# Designing a nanobody against a glutaredoxin-like protein

Target, a glutaredoxin-like protein: MRQPNVTVYGSAACPDTQRARDFLDAQSVAYEYKDVDESPELNPYLADLNHGTRVIPTIRLNNMILINPSEQELSRELKSVTSLIDNQGGS

Starting nanobody, numbered sequentially like the target: QVKLQESGGGLVQPGESLTLSCAVSVRSFSLYSLGWYRQAPGKQREMVASISSRGYTYYLDSVKGRFTVSRDNTKNTVKLQMNSLKPEDTAIYYCNAERWRGNLVDEYWGQGTQVTVSS

The predicted pose of the binder on its target:
Amino acid sequence: MRQPNVTVYGSAACPDTQRARDFLDAQSVAYEYKDVDESPELNPYLADLNHGTRVIPTIRLNNMILINPSEQELSRELKSVTSLIDNQGGS
Amino acid sequence: QVKLQESGGGLVQPGESLTLSCAVSVRSFSLYSLGWYRQAPGKQREMVASISSRGYTYYLDSVKGRFTVSRDNTKNTVKLQMNSLKPEDTAIYYCNAERWRGNLVDEYWGQGTQVTVSS
């Protein structure tokens, strides 16, 4: 089974970050977690990803950037990426 | 109400050193991430160095080994030691303090201090 490349940028003090992580854990999706309180250089990077506005959680799903996605949005995009990966071999 | 005040800028020759200092008037200073940014005329502001609330540091590649950031949680100050200064280091240097609250960041900026390295 192929896994998408997932990175979660967030903070332990952010409830929406925890909700996103809990959802990914419940879906058995592996991800890297990058804590913005430990890595201040990420803050300019996060602004670049969202037109100057810094928001967490921000989730990179392969090459796609999701800004504080709902669980429904995250579920939809995970299914889309998994389906795309499964179809690369010739449909 | 929150004030960040930089000091220590000036005009120097290439190869000389400067120490920038920033006094930060906030409650719970130890919870903030602190940084130094710079902006040269016509350029975007860039992070030069930062130190997180847990003491982790970051440096822009072009200043690594020459600049050192430090914080003093008892005096509520952040400092930038700048050694081996070069003309390309000429900029206004800004002190910054940041803290994530929920989904968004609270950020505060100083007014800036000019550093000029003659060419």
């Amino acid at each position: 089974m192929r896994q998408p490349n997932v990175t979660v940028y967030g903070s332990a003090a952010c409830p929406d970050t925890q909700r996103a992580r809990d959802f990914l854990d419940a879906q058995s999706v592996a991800y890297e977690y990058k804590d913005v309180d430990e890595s201040p250089e990420l803050n300019p990077y996060l602004a670049d990803l969202n037109h100057g506005t810094r928001v967490i959680p921000t989730i990179r799903l392969n090459n796609m950037i999701l800004i504080n996605p709902s669980e429904q949005e995250l579920s939809r995009e995970l299914k889309s990426v998994t389906s795309l990966i499964d179809n690369q071999g010739g449909s | 109400q929150v004030k960040l005040q930089e000091s220590g800028g000036g005009l120097v020759q290439p190869g000389e050193s400067l120490t920038l200092s920033c006094a930060v008037s906030v409650r719970s200073f130890s919870l903030y991430s602190l940084g130094w940014y710079r902006q040269a005329p016509g350029k975007q502001r860039e992070m030069v160095a930062s130190i997180s609330s847990r003491g982790y540091t970051y440096y822009l590649d072009s200043v690594k080994g020459r600049f050192t950031v430090s914080r003093d949680n008892t005096k509520n100050t952040v400092k930038l030691q700048m050694n081996s200064l070069k003309p390309e280091d000429t900029a206004i240097y800004y002190c910054n303090a940041e803290r994530w609250r929920g989904n968004l960041v609270d950020e505060y900026w100083g007014q800036g201090t000019q550093v000029t390295v003659s060419s």

All structures and effects here come from computational predictions of the interface, and none is measured.

## CDR3 and the target segment from T53 to I56

The first step, L104Y in the binder's CDR3, ranks far lower than the starting design, which remains the template. L104 only grazes target R54 and V55. With tyrosine there, the complex cannot be modelled reliably, so no new contacts are available to explain the drop.

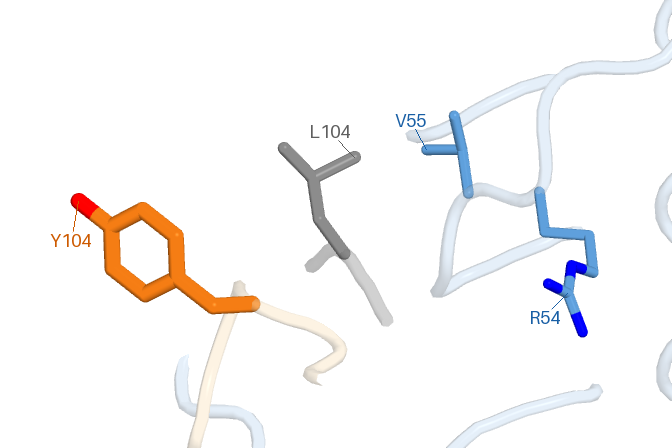
L104Y laid onto the template's pose near target R54 and V55, with the old side chain gray, the new one orange and target residues blue. These views use one predicted model apiece and draw its polar contacts as dashes; some don't hold up in repeat predictions, and the text doesn't count them.

Combining L104Y with V105A and E107D ranks higher and gives a new template. Y104 lies against target T53 and V55, while A105 still touches target R54. D107 keeps the salt bridge to that arginine and also rests against it, and binder S33 meets target P40. Since tyrosine alone is unfavorable, one or both of the shorter side chains probably help accommodate it.

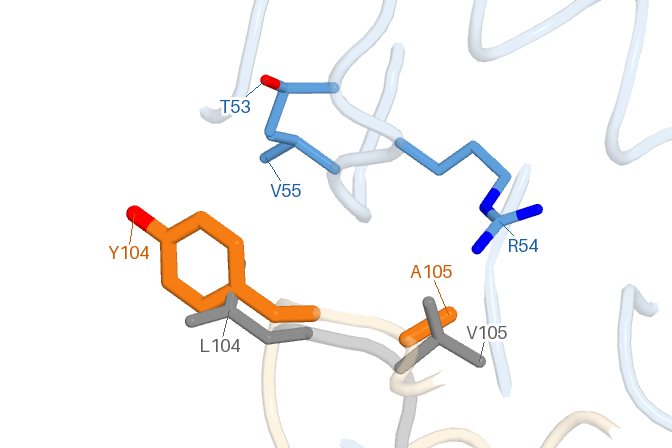
L104Y and V105A with target T53, R54 and V55.

A105L is computed to be strongly unfavorable and is dropped. Alanine sits against target R54, whereas the leucine variant has no dependable placement. A plausible reading is that position 105 has little room once tyrosine occupies 104.

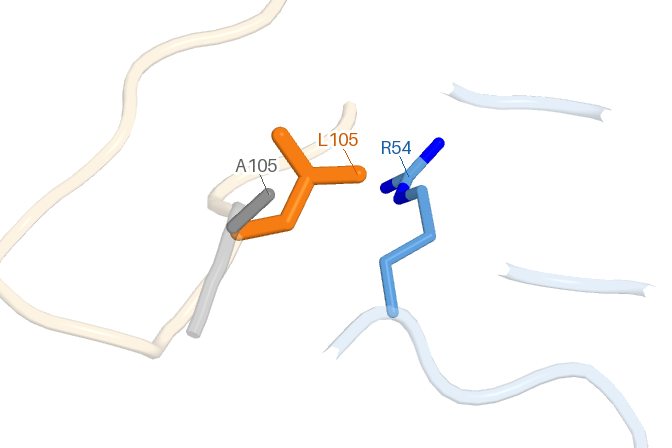
A105L laid onto the template's pose beside target R54.

Y104I ranks worse, so tyrosine stays. Isoleucine only brushes target R54 and V55, much as the original leucine does, and binder S33 loses touch with target P40. The broad ring seems to cover target T53 and V55 in a way these aliphatic side chains cannot.

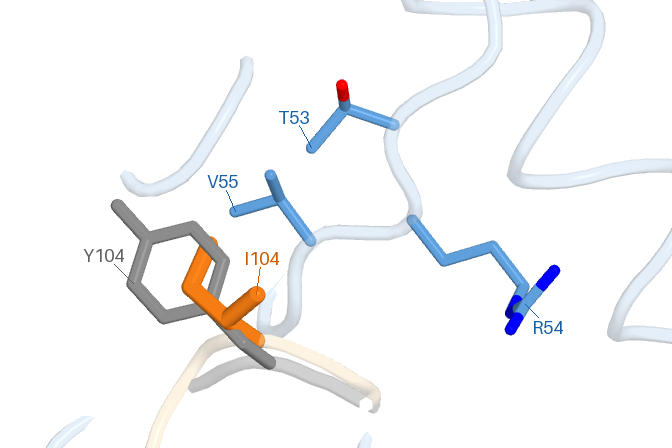
Y104I with target T53, R54 and V55.

The next step joins L31D in CDR1 with N103S and A105V in CDR3, and ranks far below the template, which is retained. Binder L31 has no stable contact to lose, but N103 hydrogen-bonds to target D16 and the backbone of target I56. The variant's position is too uncertain to show what survives. It again pairs Y104 with something larger than alanine at 105, although no single mutation can be blamed.

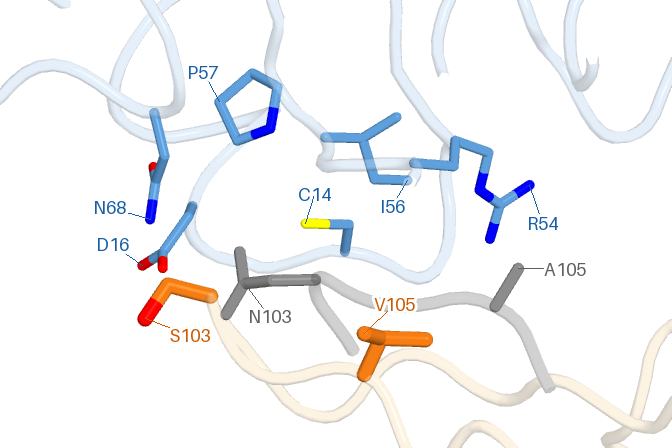
N103S and A105V with target D16, R54, I56 and their neighbors.

## CDR2 at the acidic patch, with changes in CDR3

Y56R in CDR2 is computed to be favorable and joins the template. Where tyrosine simply leans on target E38, arginine hydrogen-bonds to that residue's backbone and forms a salt bridge with target E41. Binder S33 gains a hydrogen bond to the backbone of target D37, and binder S52 one to E38, while framework M47 loses contact with target P44. A long, positive side chain probably suits this cluster of carboxylates.

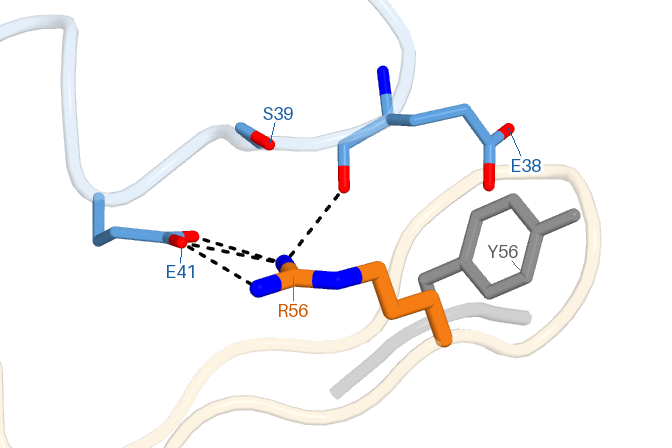
Y56R with target E38, S39 and E41.

Reverting with R56Y while adding G102Y and N103L ranks far worse, and the template is unchanged. No trustworthy arrangement emerges. The mutations remove the arginine that pairs with target E41, put a ring where glycine skims target C14 and I56, and take away the amide beside target D16. Any of these could contribute.

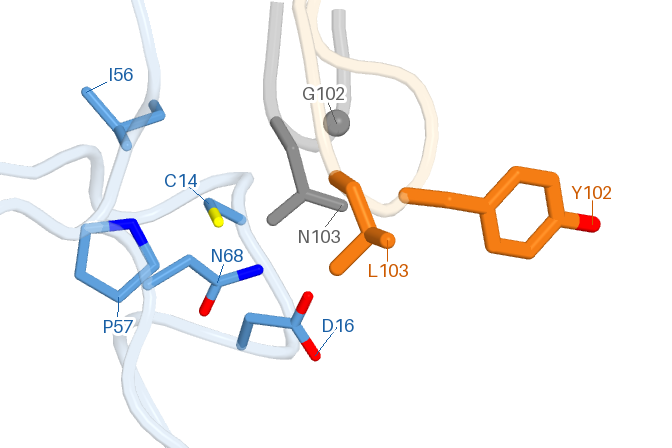
G102Y and N103L with target C14, D16, I56 and nearby residues.

Together, S50W, Y58H and N103W are expected to hurt greatly and are not kept. In CDR2, W50 touches target E38 as well as P40, and H58 trades contact with target E41 for contact with P40 and a hydrogen bond to the E38 backbone. W103 meets target V55 and keeps the backbone pairing with target I56, but loses the bond to D16. Binder S33 loses target D37 and P40, and M47 loses target E41. The added bulk may disturb the surrounding fit.

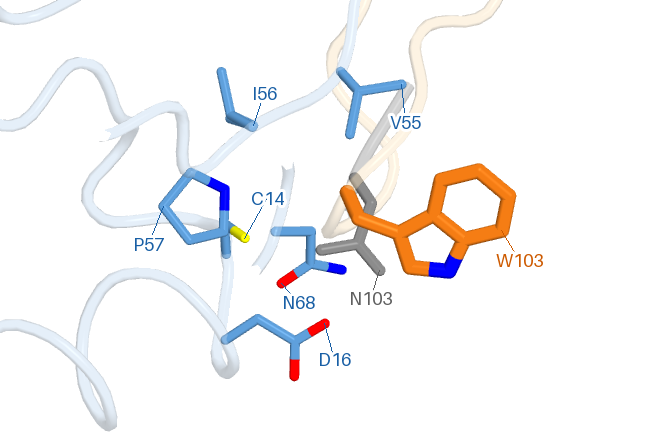
N103W with target D16, V55, I56 and their neighbors.

G102P, Y104F and A105V together also rank far lower and are set aside. The model cannot place this variant with confidence. Proline restricts the backbone near target C14, phenylalanine removes the hydroxyl from the ring lying on target T53 and V55, and valine adds bulk near target R54. Their effects cannot be separated, but the result fits the suspected crowding at 105.

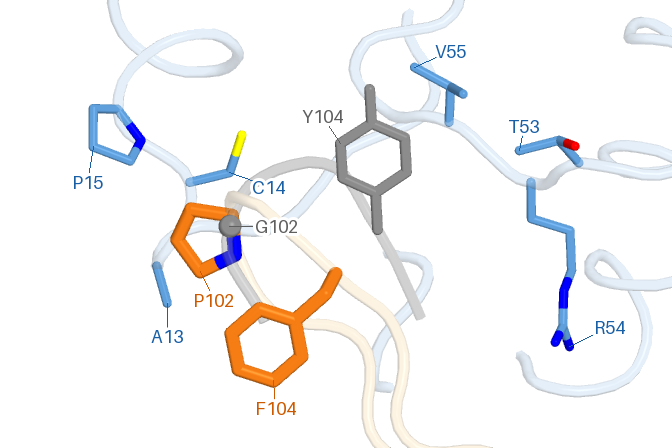
G102P and Y104F laid onto the template's pose near target A13 to P15 and T53 to V55.

R54M, in the binder's CDR2, ranks worse, and arginine is retained. Both side chains rest against target E38. However, the hydrogen bonds from binder S33 to target D37 and from binder S52 to E38 disappear, and binder D107 lies less closely against the target's own R54. New contacts from M47 to target P44 and from N103 to target D16 apparently do not compensate. Positive charge may help here even without a direct salt bridge.

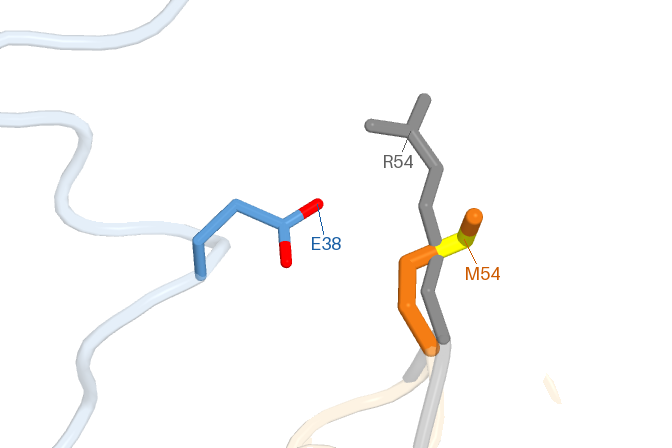
Binder R54M beside target E38.

The combination of S53K, R56Y and N103S is computed to be unfavorable, leaving the template as it is. Binder K53 reaches target D37, which serine hardly touches, and S103 preserves the hydrogen bonds to target D16 and I56. Y56 returns to leaning on target E38, without the salt bridge to E41. Binder S33 loses its contacts, and S52 shifts its hydrogen bond from target E38 to the D37 backbone. Losing R56 is a likely contributor, given its benefit alone, but the other mutations may matter too.

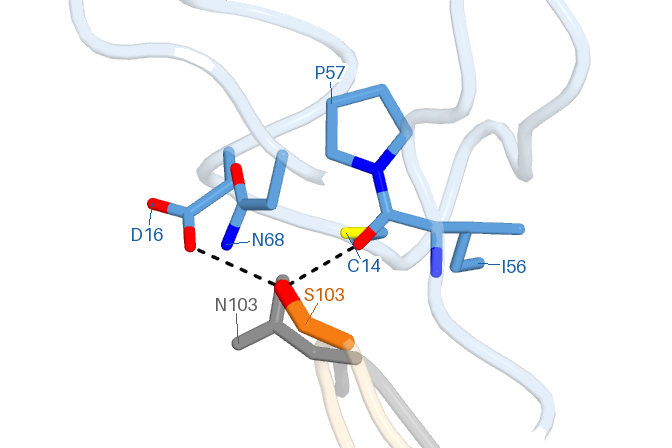
N103S with target D16, I56 and surrounding residues.

## Polar side chains around target N43, D16 and P40

E98S in CDR3 ranks better and is carried forward. Glutamate touches and hydrogen-bonds to target N43 and forms a salt bridge with target R54, whereas serine makes only a hydrogen bond to that arginine. Binder S33 also loses its bond to target D37, and D107 loses some contact with target R54. The contacts do not explain the gain. One possibility is that serine is less costly to bury than a carboxylate.

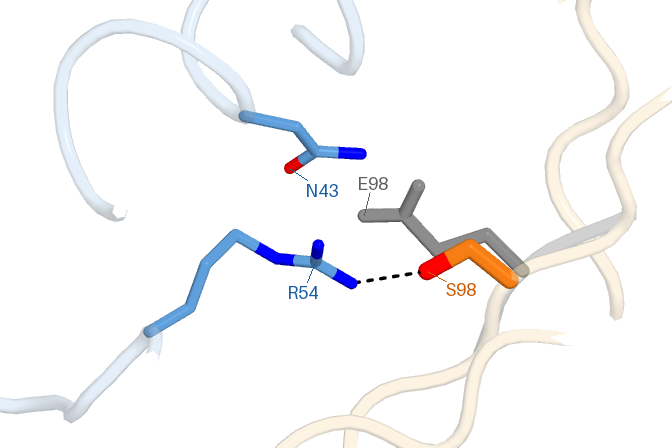
E98S with target N43 and R54.

S50E in CDR2 is expected to hurt severely, so serine stays. Glutamate still touches target P40 and adds a hydrogen bond to target N43. Binder R56 gains a salt bridge with target E38, and Y58 reaches P40. Against this, binder S33 and M47 both lose P40, and M47 also loses target E41. A larger, negative side chain probably fits poorly beside a proline flanked by acidic residues.

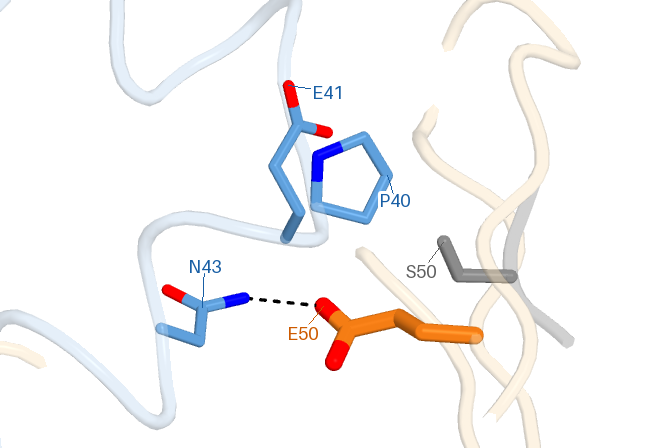
S50E with target P40, E41 and N43.

N103G in CDR3 ranks lower and is not adopted. Glycine keeps the backbone pairing with target I56, but gives up the side-chain hydrogen bond to that backbone and all contact with target D16. Binder Y104 slips off target T53, although A105 settles against target R54. This single mutation suggests that a polar side chain at 103 helps anchor the loop.

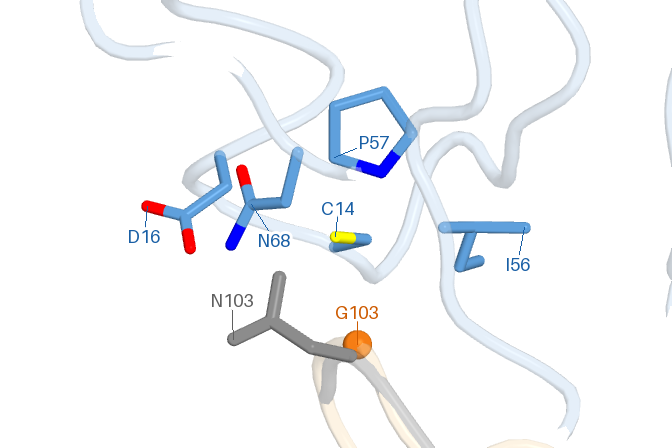
N103G with target D16, I56 and nearby residues.

S52A in CDR2 ranks about the same, and the template keeps serine. Alanine lies against target E38 and P40 just as serine does, but cannot make the hydrogen bond to E38. That bond therefore seems to contribute little.

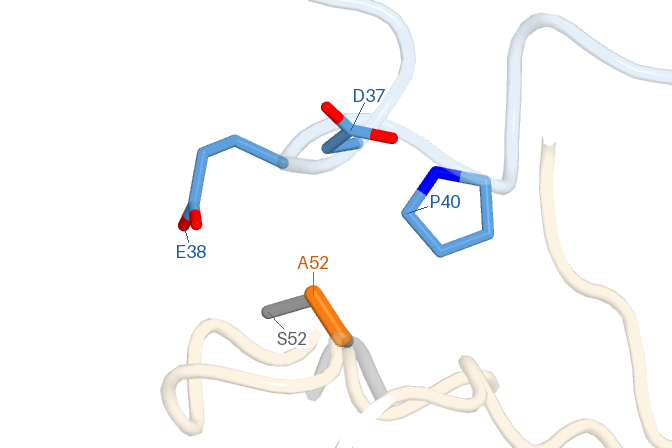
S52A with target D37, E38 and P40.

S33D in CDR1, combined with S50D and S52V in CDR2, is computed to be strongly unfavorable and is discarded. D50 still touches target P40, but D33 and V52 hold no lasting contact. Binder R54 leaves target E38, and R56 loses its bonds to E38 and E41, while framework Y37 meets target N43 and P44. Repulsion from the acidic patch or crowding by valine could drive this rearrangement.

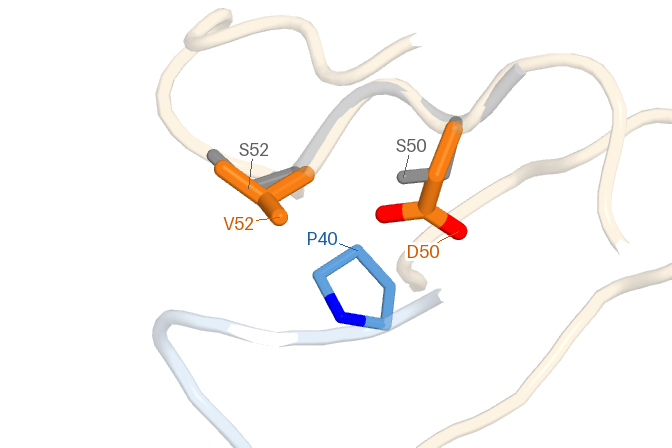
S50D and S52V near target P40, with the earlier binder laid onto the new pose.

## What this target wants from a binder

The best design carries Y56R, E98S, L104Y, V105A and E107D. It ranks far higher than the start, and its interface is predicted with confidence.

Final nanobody: QVKLQESGGGLVQPGESLTLSCAVSVRSFSLYSLGWYRQAPGKQREMVASISSRGRTYYLDSVKGRFTVSRDNTKNTVKLQMNSLKPEDTAIYYCNASRWRGNYADDYWGQGTQVTVSS

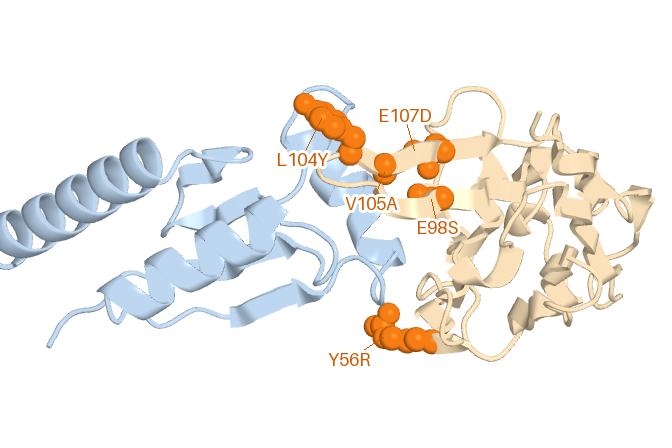
The final complex, with the target pale blue, the binder pale orange and side chains that differ from the start as orange spheres.

In CDR3, the predictions favor a polar residue at 103, where asparagine links target D16 and the I56 backbone, and tyrosine at 104 over target T53 and V55. That tyrosine is favorable when accompanied by A105 and D107, the latter pairing with target R54. Serine is preferred to glutamate at 98. Binder W100 lies against target V36, L46 and R54 to I56 and looks central, although it is never varied.

At target E38 and E41, the predictions favor arginines at binder positions 54 and 56. Around target P40 they favor small, neutral residues: serine at 33 and 50, and serine or alanine at 52, with M47 and Y58 covering the adjacent surface. They disfavor added negative charge near this patch, anything larger than alanine at 105 beside Y104, and removal of the side chain at 103. An extra hydrogen bond or salt bridge is not expected to help reliably if it comes at the cost of the surrounding fit.